Reshaping a nanobody against a DUF503 protein

The target is a bacterial DUF503 domain-containing protein.

Target sequence: MVVASQTWELSLHGCASLKQKRSVIRSLRDRLRSKFNVSVAETGLQDVHARALLTIAVVSSDGRLVQSVLDKADRLVEEHGVATIVRVDREVY

Starting nanobody sequence: QVQLQESGGGLVQAGGSLRLSCTASGRAAGIYQMGWFRQAPGKDREFVAAIRSSGRRTDNAGSVKGRFTISRDNAKNTVYLQMNSLKPEDTAVYYCAAQNRFSYVDPEEYDYWGQGTQVTVSS

Predicted complex (target, then binder):
């Protein structure tokens, strides 16, 4: 059994309000859930409109599948275009 | 734990080429980035190149740009350093390194290290 998480710290230069941020983060969460079998949530910086912490979690019996999901999710977030990744933390439990 | 094993070092004449390999084993699923550092006798360990686990993004030190290429085989958890147009200044012990986080060139930010492989470039 392999359980892992990946947290992105995102910069949202175009967002002037928490309302605009919520829209961007909801889009990312919905796309991650749609494409991958992961749990996803905003896990920090909720009160900062120009930044966010977004975390996914994944469980599988196959460590290569876990790594593949984390890599593909990273690519999805990077290619989204509205948010800039400024830090990533990956954990395997 | 993650274990890193380098191979491919050796003696080569200036202008020649070598290809280094580094294979990650153990709990390698957590690795976000792998890279290469080098250390010449009496000098600090310096950054050479790094690649994300996805294989998409690479970074190279300015001193090796255009000559060294880092690449990755995701199925084998193996990273390669293709070193072309080698110079005597490239003589060093080359270390593979890995980390679970975003790209840093600072050796203090890397979590795992190999034992090193010697590259010697003769004039």
């Amino acid at each position: 059994m392999v359980v892992a998480s990946q947290t992105w710290e995102l910069s949202l230069h175009g967002c002037a309000s928490l309302k605009q941020k919520r829209s961007v983060i909801r889009s990312l969460r919905d796309r991650l859930r749609s494409k991958f079998n992961v749990s996803v949530a905003e896990t920090g910086l909720q009160d900062v409109h120009a930044r966010a912490l977004l975390t996914i979690a994944v469980v599988s019996s196959d460590g290569r599948l876990v790594q593949s999901v984390l890599d593909k999710a990273d690519r999805l977030v990077e290619e989204h275009g509205v948010a800039t990744i400024v830090r990533v933390d990956r954990e395997v439990y | 734990q993650v274990q890193l094993q380098e191979s491919g070092g050796g003696l080569v004449q200036a202008g020649g080429s070598l290809r280094l390999s580094c294979t990650a084993s153990g709990r390698a699923a957590g690795i976000y980035q792998m890279g290469w550092f080098r250390q010449a006798p009496g000098k600090d360990r310096e950054f050479v190149a790094a690649i994300r686990s996805s294989g998409r993004r690479t970074d190279n030190a300015g001193s090796v740009k255009g000559r060294f290429t880092i690449s990755r085989d995701n199925a084998k958890n193996t990273v390669y350093l293709q070193m072309n147009s080698l110079k005597p200044e490239d003589t060093a012990v080359y270390y593979c390194a890995a980390q679970n986080r975003f790209s840093y060139v600072d050796p203090e930010e890397y979590d795992y290290w190999g034992q090193g492989t010697q590259v010697t470039v003769s004039s």

All structures and effects on binding here are computed rather than measured, each verdict reflecting how a model judges its predicted interface.

Q: In the binder's CDR1, Gly30 grazes target Arg90 and Val92, while Tyr32 hydrogen-bonds to target Asp74 and rests against it and Val88. If we change Gly30 to Arg and Tyr32 to Phe, do we lose affinity?

A: Yes, predicted affinity falls, and the starting sequence remains the working design. The model cannot place this variant reliably. Losing the hydroxyl that can bond to Asp74 may matter, but either substitution could be responsible.

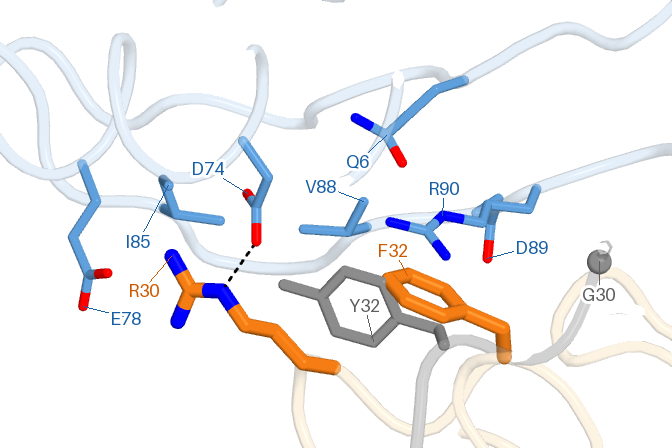
Gly30 to Arg and Tyr32 to Phe, with old side chains gray, new ones orange, and target residues including Asp74, Val88 and Arg90 blue. Here and below, any dashes link polar atoms that lie close in one sampled model; some don't hold up in repeat predictions, and the text doesn't count them.

Q: Binder Gly30 has no side chain to offer nearby target Arg90 and Val92. Does Gly30 to Trp make the binder less effective?

A: No, it is predicted to be more effective, and Trp30 joins the working design. It lies against target Val92, while binder Ala29 gains contact with target Gln67 and a backbone hydrogen bond to Arg90. Binder Phe102 loses its packing against target Val88. The indole may help by covering the nonpolar valine and settling the loop.

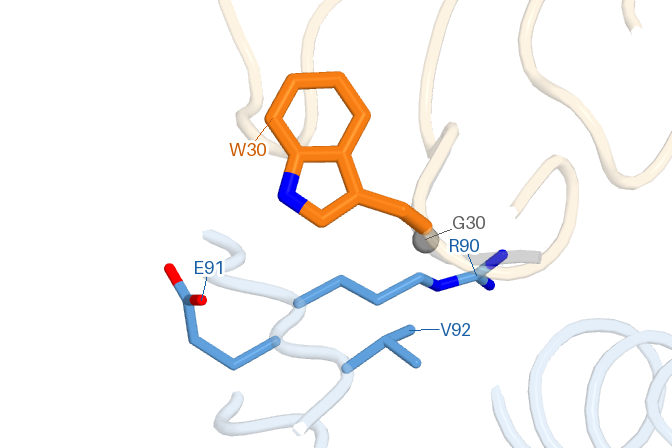
Gly30 to Trp beside target Arg90, Glu91 and Val92.

Q: Binder Ala28, in CDR1, only brushes Gln67 on a target helix. Tighter or looser binding after Ala28 to Thr?

A: Neither, really, in the prediction, so Ala28 stays. Threonine's hydroxyl hydrogen-bonds to Gln67, but may gain little over bonding to water.

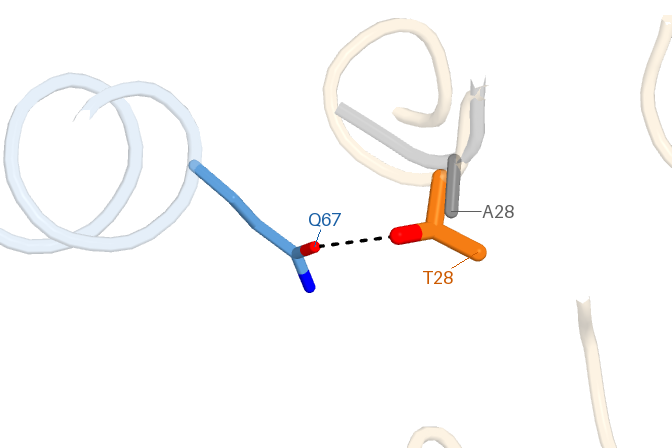
Ala28 to Thr beside target Gln67.

Q: Binder Trp30 leans on target Val92. Is Trp30 to Ala beneficial, detrimental or neutral?

A: Detrimental to predicted binding, so Trp30 stays. No dependable bound arrangement emerges, which suggests that this version of the binder relies on the large ring.

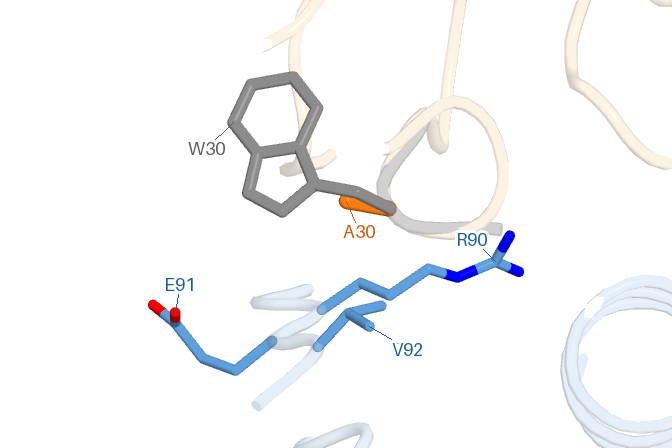
Trp30 to Ala beside target Arg90, Glu91 and Val92.

Q: Binder Phe102, in CDR3, lies against target strand residues Val86 and Arg87 and shares a backbone hydrogen bond with Val88. Would Phe102 to Asn help or hurt the interaction?

A: Hurt, and badly, by the model's estimate. The variant has no reliable placement and is dropped. In this setting, a small polar amide apparently cannot replace the ring's packing.

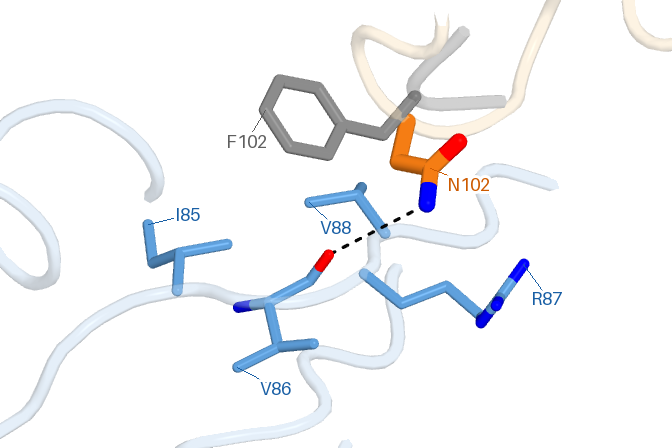
Phe102 to Asn beside target Val86, Arg87 and Val88.

Q: Binder Ala28 skims target Gln67, and Gln99 in CDR3 has no lasting target contact. If we change Ala28 to Thr and Gln99 to Thr, do we lose affinity?

A: No, we gain predicted affinity, and both are carried forward. Thr28 hydrogen-bonds to Gln67, and binder Phe102 regains its packing against target Val88. Since Thr28 alone is neutral, Thr99 appears to contribute, by itself or jointly, perhaps by adjusting the shape of CDR3 without touching the target.

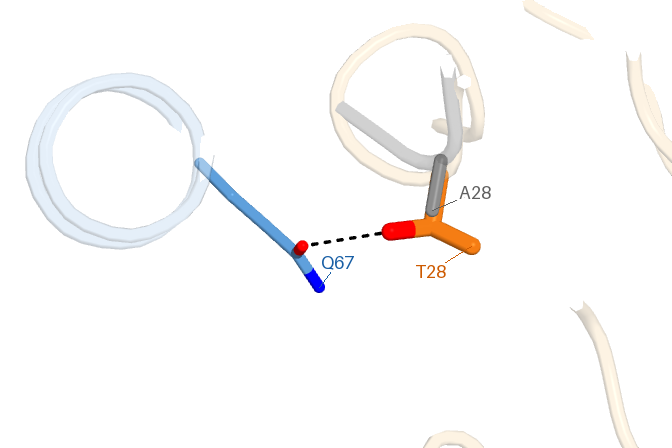
Ala28 to Thr beside target Gln67.

Q: Binder Ser53, in CDR2, hydrogen-bonds to target Asp71 and Arg90. Tighter or looser binding after Ser53 to Gly?

A: Tighter, as modelled, and Gly53 enters the working design. It hardly reaches Asp71, and binder Ser54 loses its contact there. Binder Arg52 gives up a salt bridge to target Glu78, while binder Arg57 comes to rest against that glutamate. Glycine's small size or flexibility may let the loop settle in a way that outweighs the lost bonds.

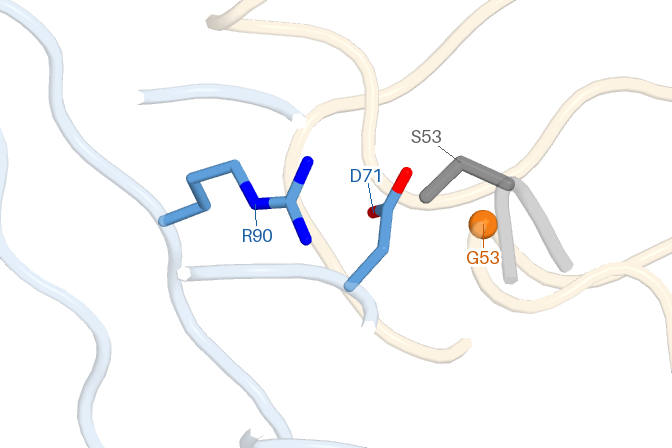
Ser53 to Gly beside target Asp71 and Arg90.

Q: Binder Arg56, in CDR2, forms a salt bridge with target Glu79 but sits near the like charge of target Arg75. Which label suits Arg56 to Gly: beneficial, detrimental or neutral?

A: Neutral for computed binding, so Arg56 remains. Gly56 just brushes target Glu78, and binder Tyr32 picks up target Gln6. Removing an attraction and a repulsion together may roughly cancel out.

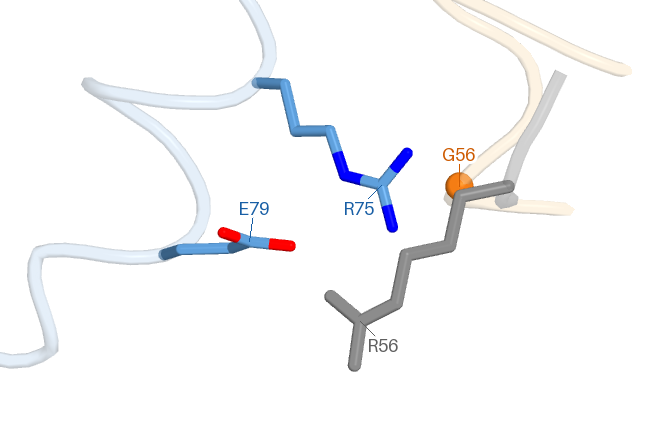
Arg56 to Gly beside target Arg75 and Glu79.

Q: In CDR1, the backbone of binder Ile31 hydrogen-bonds to target Arg90. Neighboring Tyr32 bonds to target Asp74 and nestles among Asp74, Val88 and Arg90. Would Ile31 to Val with Tyr32 to Trp help or hurt?

A: Hurt, with a large predicted loss and no trustworthy complex, so neither is kept. Tryptophan is bulkier and lacks tyrosine's hydroxyl, a plausible cause, though the shorter Val31 could also disturb the loop.

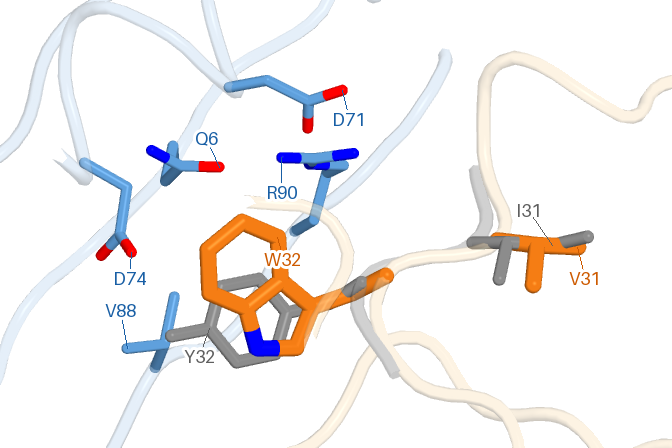
Ile31 to Val and Tyr32 to Trp near target Asp74, Val88 and Arg90.

Q: Binder Phe102 now lies along target Ile85 through Val88, with its backbone bonded to Val88. If we change Phe102 to Tyr, do we lose affinity?

A: No, predicted affinity is kept, and the working design is unchanged. Tyrosine loses Ile85 but preserves the other packing and the backbone bond, so the added hydroxyl seems merely tolerated.

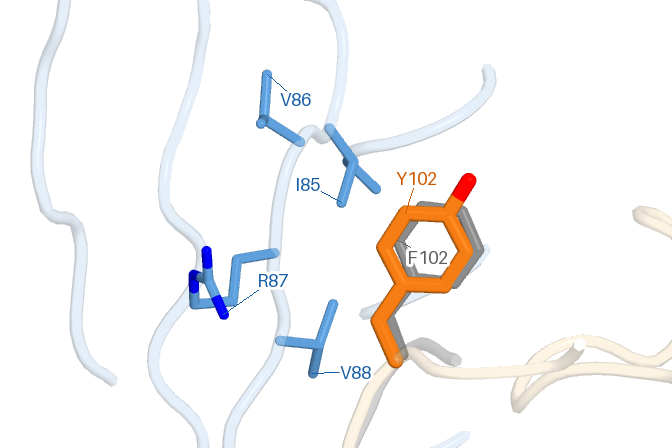
Phe102 to Tyr beside target Ile85 through Val88.

Q: Binder Gly53 makes only glancing contact with target Asp71. Does Gly53 to Leu make the binder less effective?

A: Yes, far less effective in the model, so Gly53 stays. Leucine finds no steady partner. Binder Arg52 and Ser54 regain helix contacts, but Arg56 loses target Glu79 and Arg57 loses target Glu78. A bulky side chain probably forces CDR2 into a less favorable position.

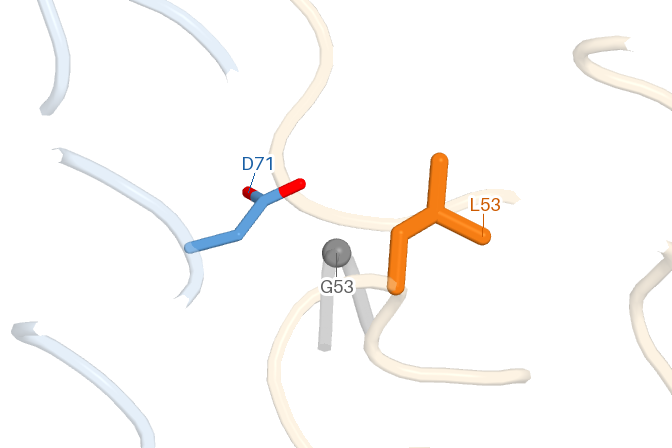
Gly53 to Leu beside target Asp71.

Q: Binder Trp30 now only skims target Arg90 and Val92, while Phe102 covers target Ile85 through Val88. Tighter or looser binding after Trp30 to Ala and Phe102 to Tyr?

A: Looser, the model predicts, and both are discarded. Ala30 reaches Val92, and Tyr102 keeps Val86, Val88 and the backbone bond but loses Ile85 and Arg87. The single substitutions point toward losing tryptophan as the cause, although thinner strand packing may contribute.

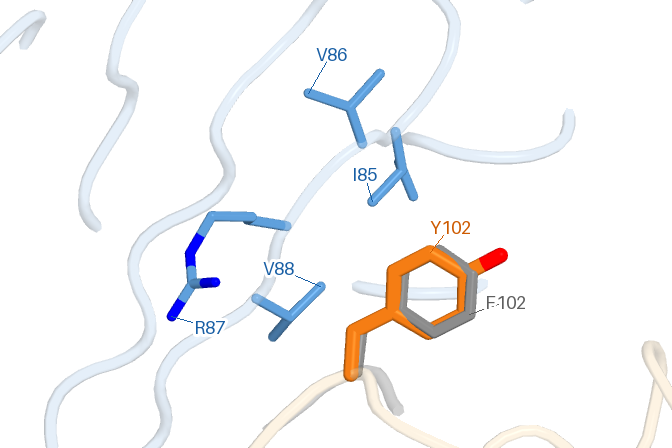
Phe102 to Tyr beside target Ile85 through Val88.

Q: Binder Arg52, in CDR2, no longer has a stable target contact. Is Arg52 to Gly beneficial, detrimental or neutral?

A: Detrimental in the prediction, so Arg52 is retained. Gly52 also has no partner, and binder Asn74 gains a hydrogen bond to target Asp71. These contacts do not explain the loss.

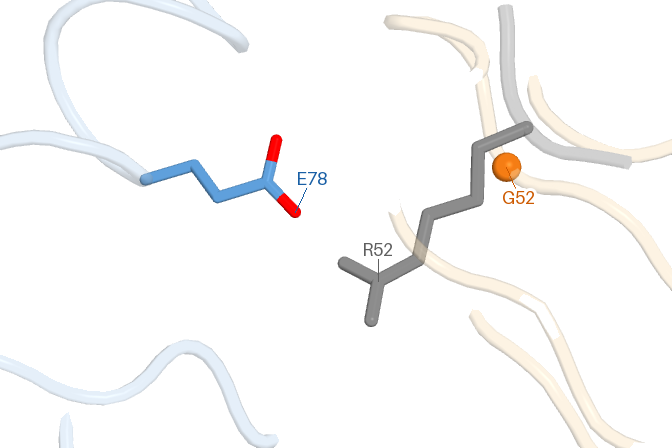
Arg52 to Gly with target Glu78.

Q: Binder Ala29, in CDR1, touches target Gln67 and bonds through its backbone to target Arg90. Binder Asn100, in CDR3, rests against Arg90 and hydrogen-bonds to its backbone and to target Glu91. Would Ala29 to Ile with Asn100 to Gln help or hurt?

A: Hurt, severely, in the computed result. The variant cannot be placed with confidence and is set aside. Both side chains grow, so either might disrupt the closely spaced bonds around Arg90.

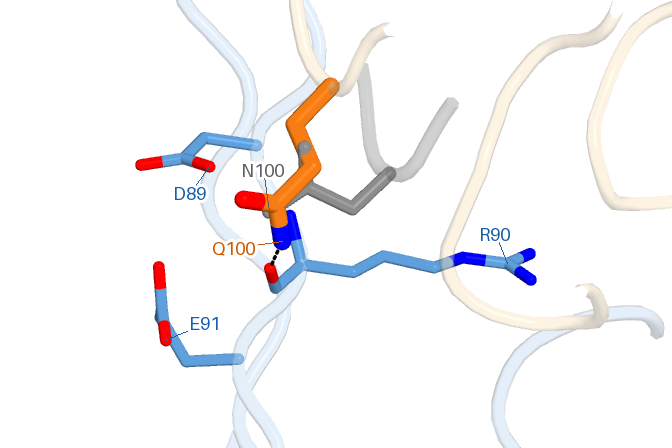
Asn100 to Gln beside target Asp89, Arg90 and Glu91.

Q: Binder Phe102 lines target Ile85 through Val88, while Asp111, also in CDR3, has no steady target contact. If we change Phe102 to Asn and Asp111 to Lys, do we lose affinity?

A: No, predicted affinity rises, and both join the working design. Asn102 hydrogen-bonds to the backbone of target Val86 and Val88 and sits against Arg87 and Val88. Binder Tyr32 gains contact with target Gln6. An amide suits exposed strand backbone, yet Asn102 is very damaging in the earlier setting. The charge reversal at 111, the substitutions adopted in between, or both may make the difference.

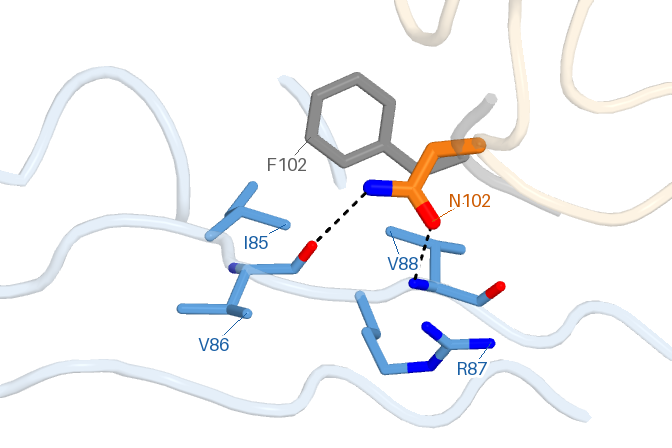
Phe102 to Asn beside target Val86, Arg87 and Val88.

Q: Binder Arg27 and Trp30, in CDR1, both lean on target Val92. Do Arg27 to Met and Trp30 to Ala make the binder less effective?

A: No, it is predicted to be about equally effective, and neither is adopted. Met27 lies against Val92, Ala30 grazes target Arg90 and Val92, and binder Ala29 loses its backbone bond to Arg90. Nonpolar methionine or the altered CDR3 may reduce the need for tryptophan.

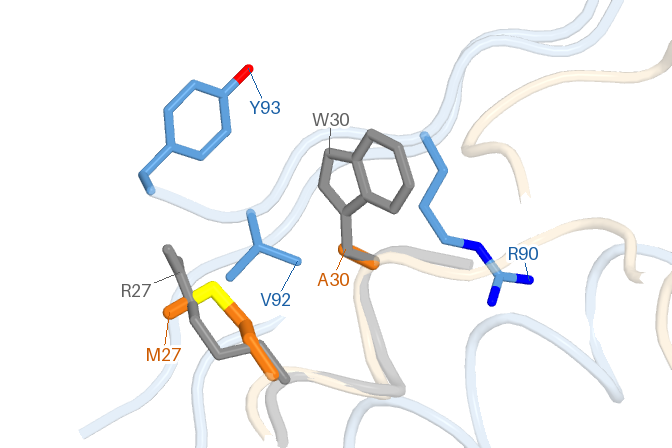
Arg27 to Met and Trp30 to Ala near target Arg90, Val92 and Tyr93.

The best design overall combines Ala28 to Thr, Gly30 to Trp, Ser53 to Gly, Gln99 to Thr, Phe102 to Asn and Asp111 to Lys. Its predicted binding is far better than at the start, with moderate confidence in the modelled interface.

Final sequence: QVQLQESGGGLVQAGGSLRLSCTASGRTAWIYQMGWFRQAPGKDREFVAAIRGSGRRTDNAGSVKGRFTISRDNAKNTVYLQMNSLKPEDTAVYYCAATNRNSYVDPEEYKYWGQGTQVTVSS

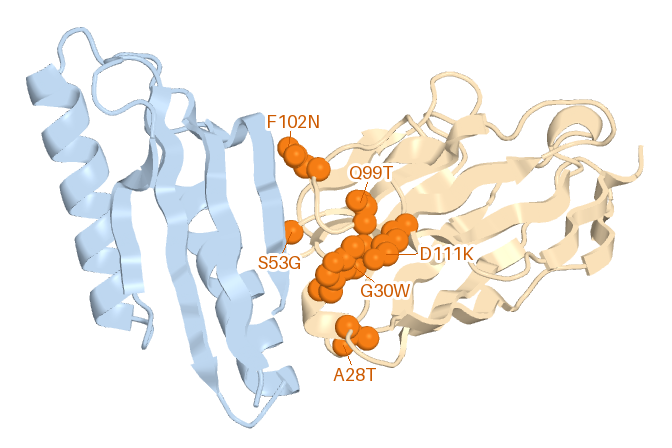
The whole final complex, with the target pale blue, the binder pale orange, and side chains that differ from the start as orange spheres.

The predictions favor a binder that hydrogen-bonds along the target strand from Val86 to Glu91. Binder Asn100 and the backbones of Ala29 and Ile31 hold target Arg90, while binder Arg101 pairs with target Asp89. Binder position 102 accepts Phe or Tyr, and Asn is favored only in the later setting that includes Thr99 and Lys111. Target Val92 appears to want nonpolar cover, as from binder Trp30, and binder Tyr32 links the strand to target Asp74.

Along the target helix, the favored design offers a Thr28 hydroxyl to Gln67 and a positive Arg57 to Glu78, with glycine at binder position 53 and Arg52 retained despite its lack of contact. The predictions argue against bulk at 53 and against shrinking Trp30 without compensation. They also suggest caution in replacing Tyr32 or enlarging Ala29 and Asn100, though that evidence comes only from paired substitutions.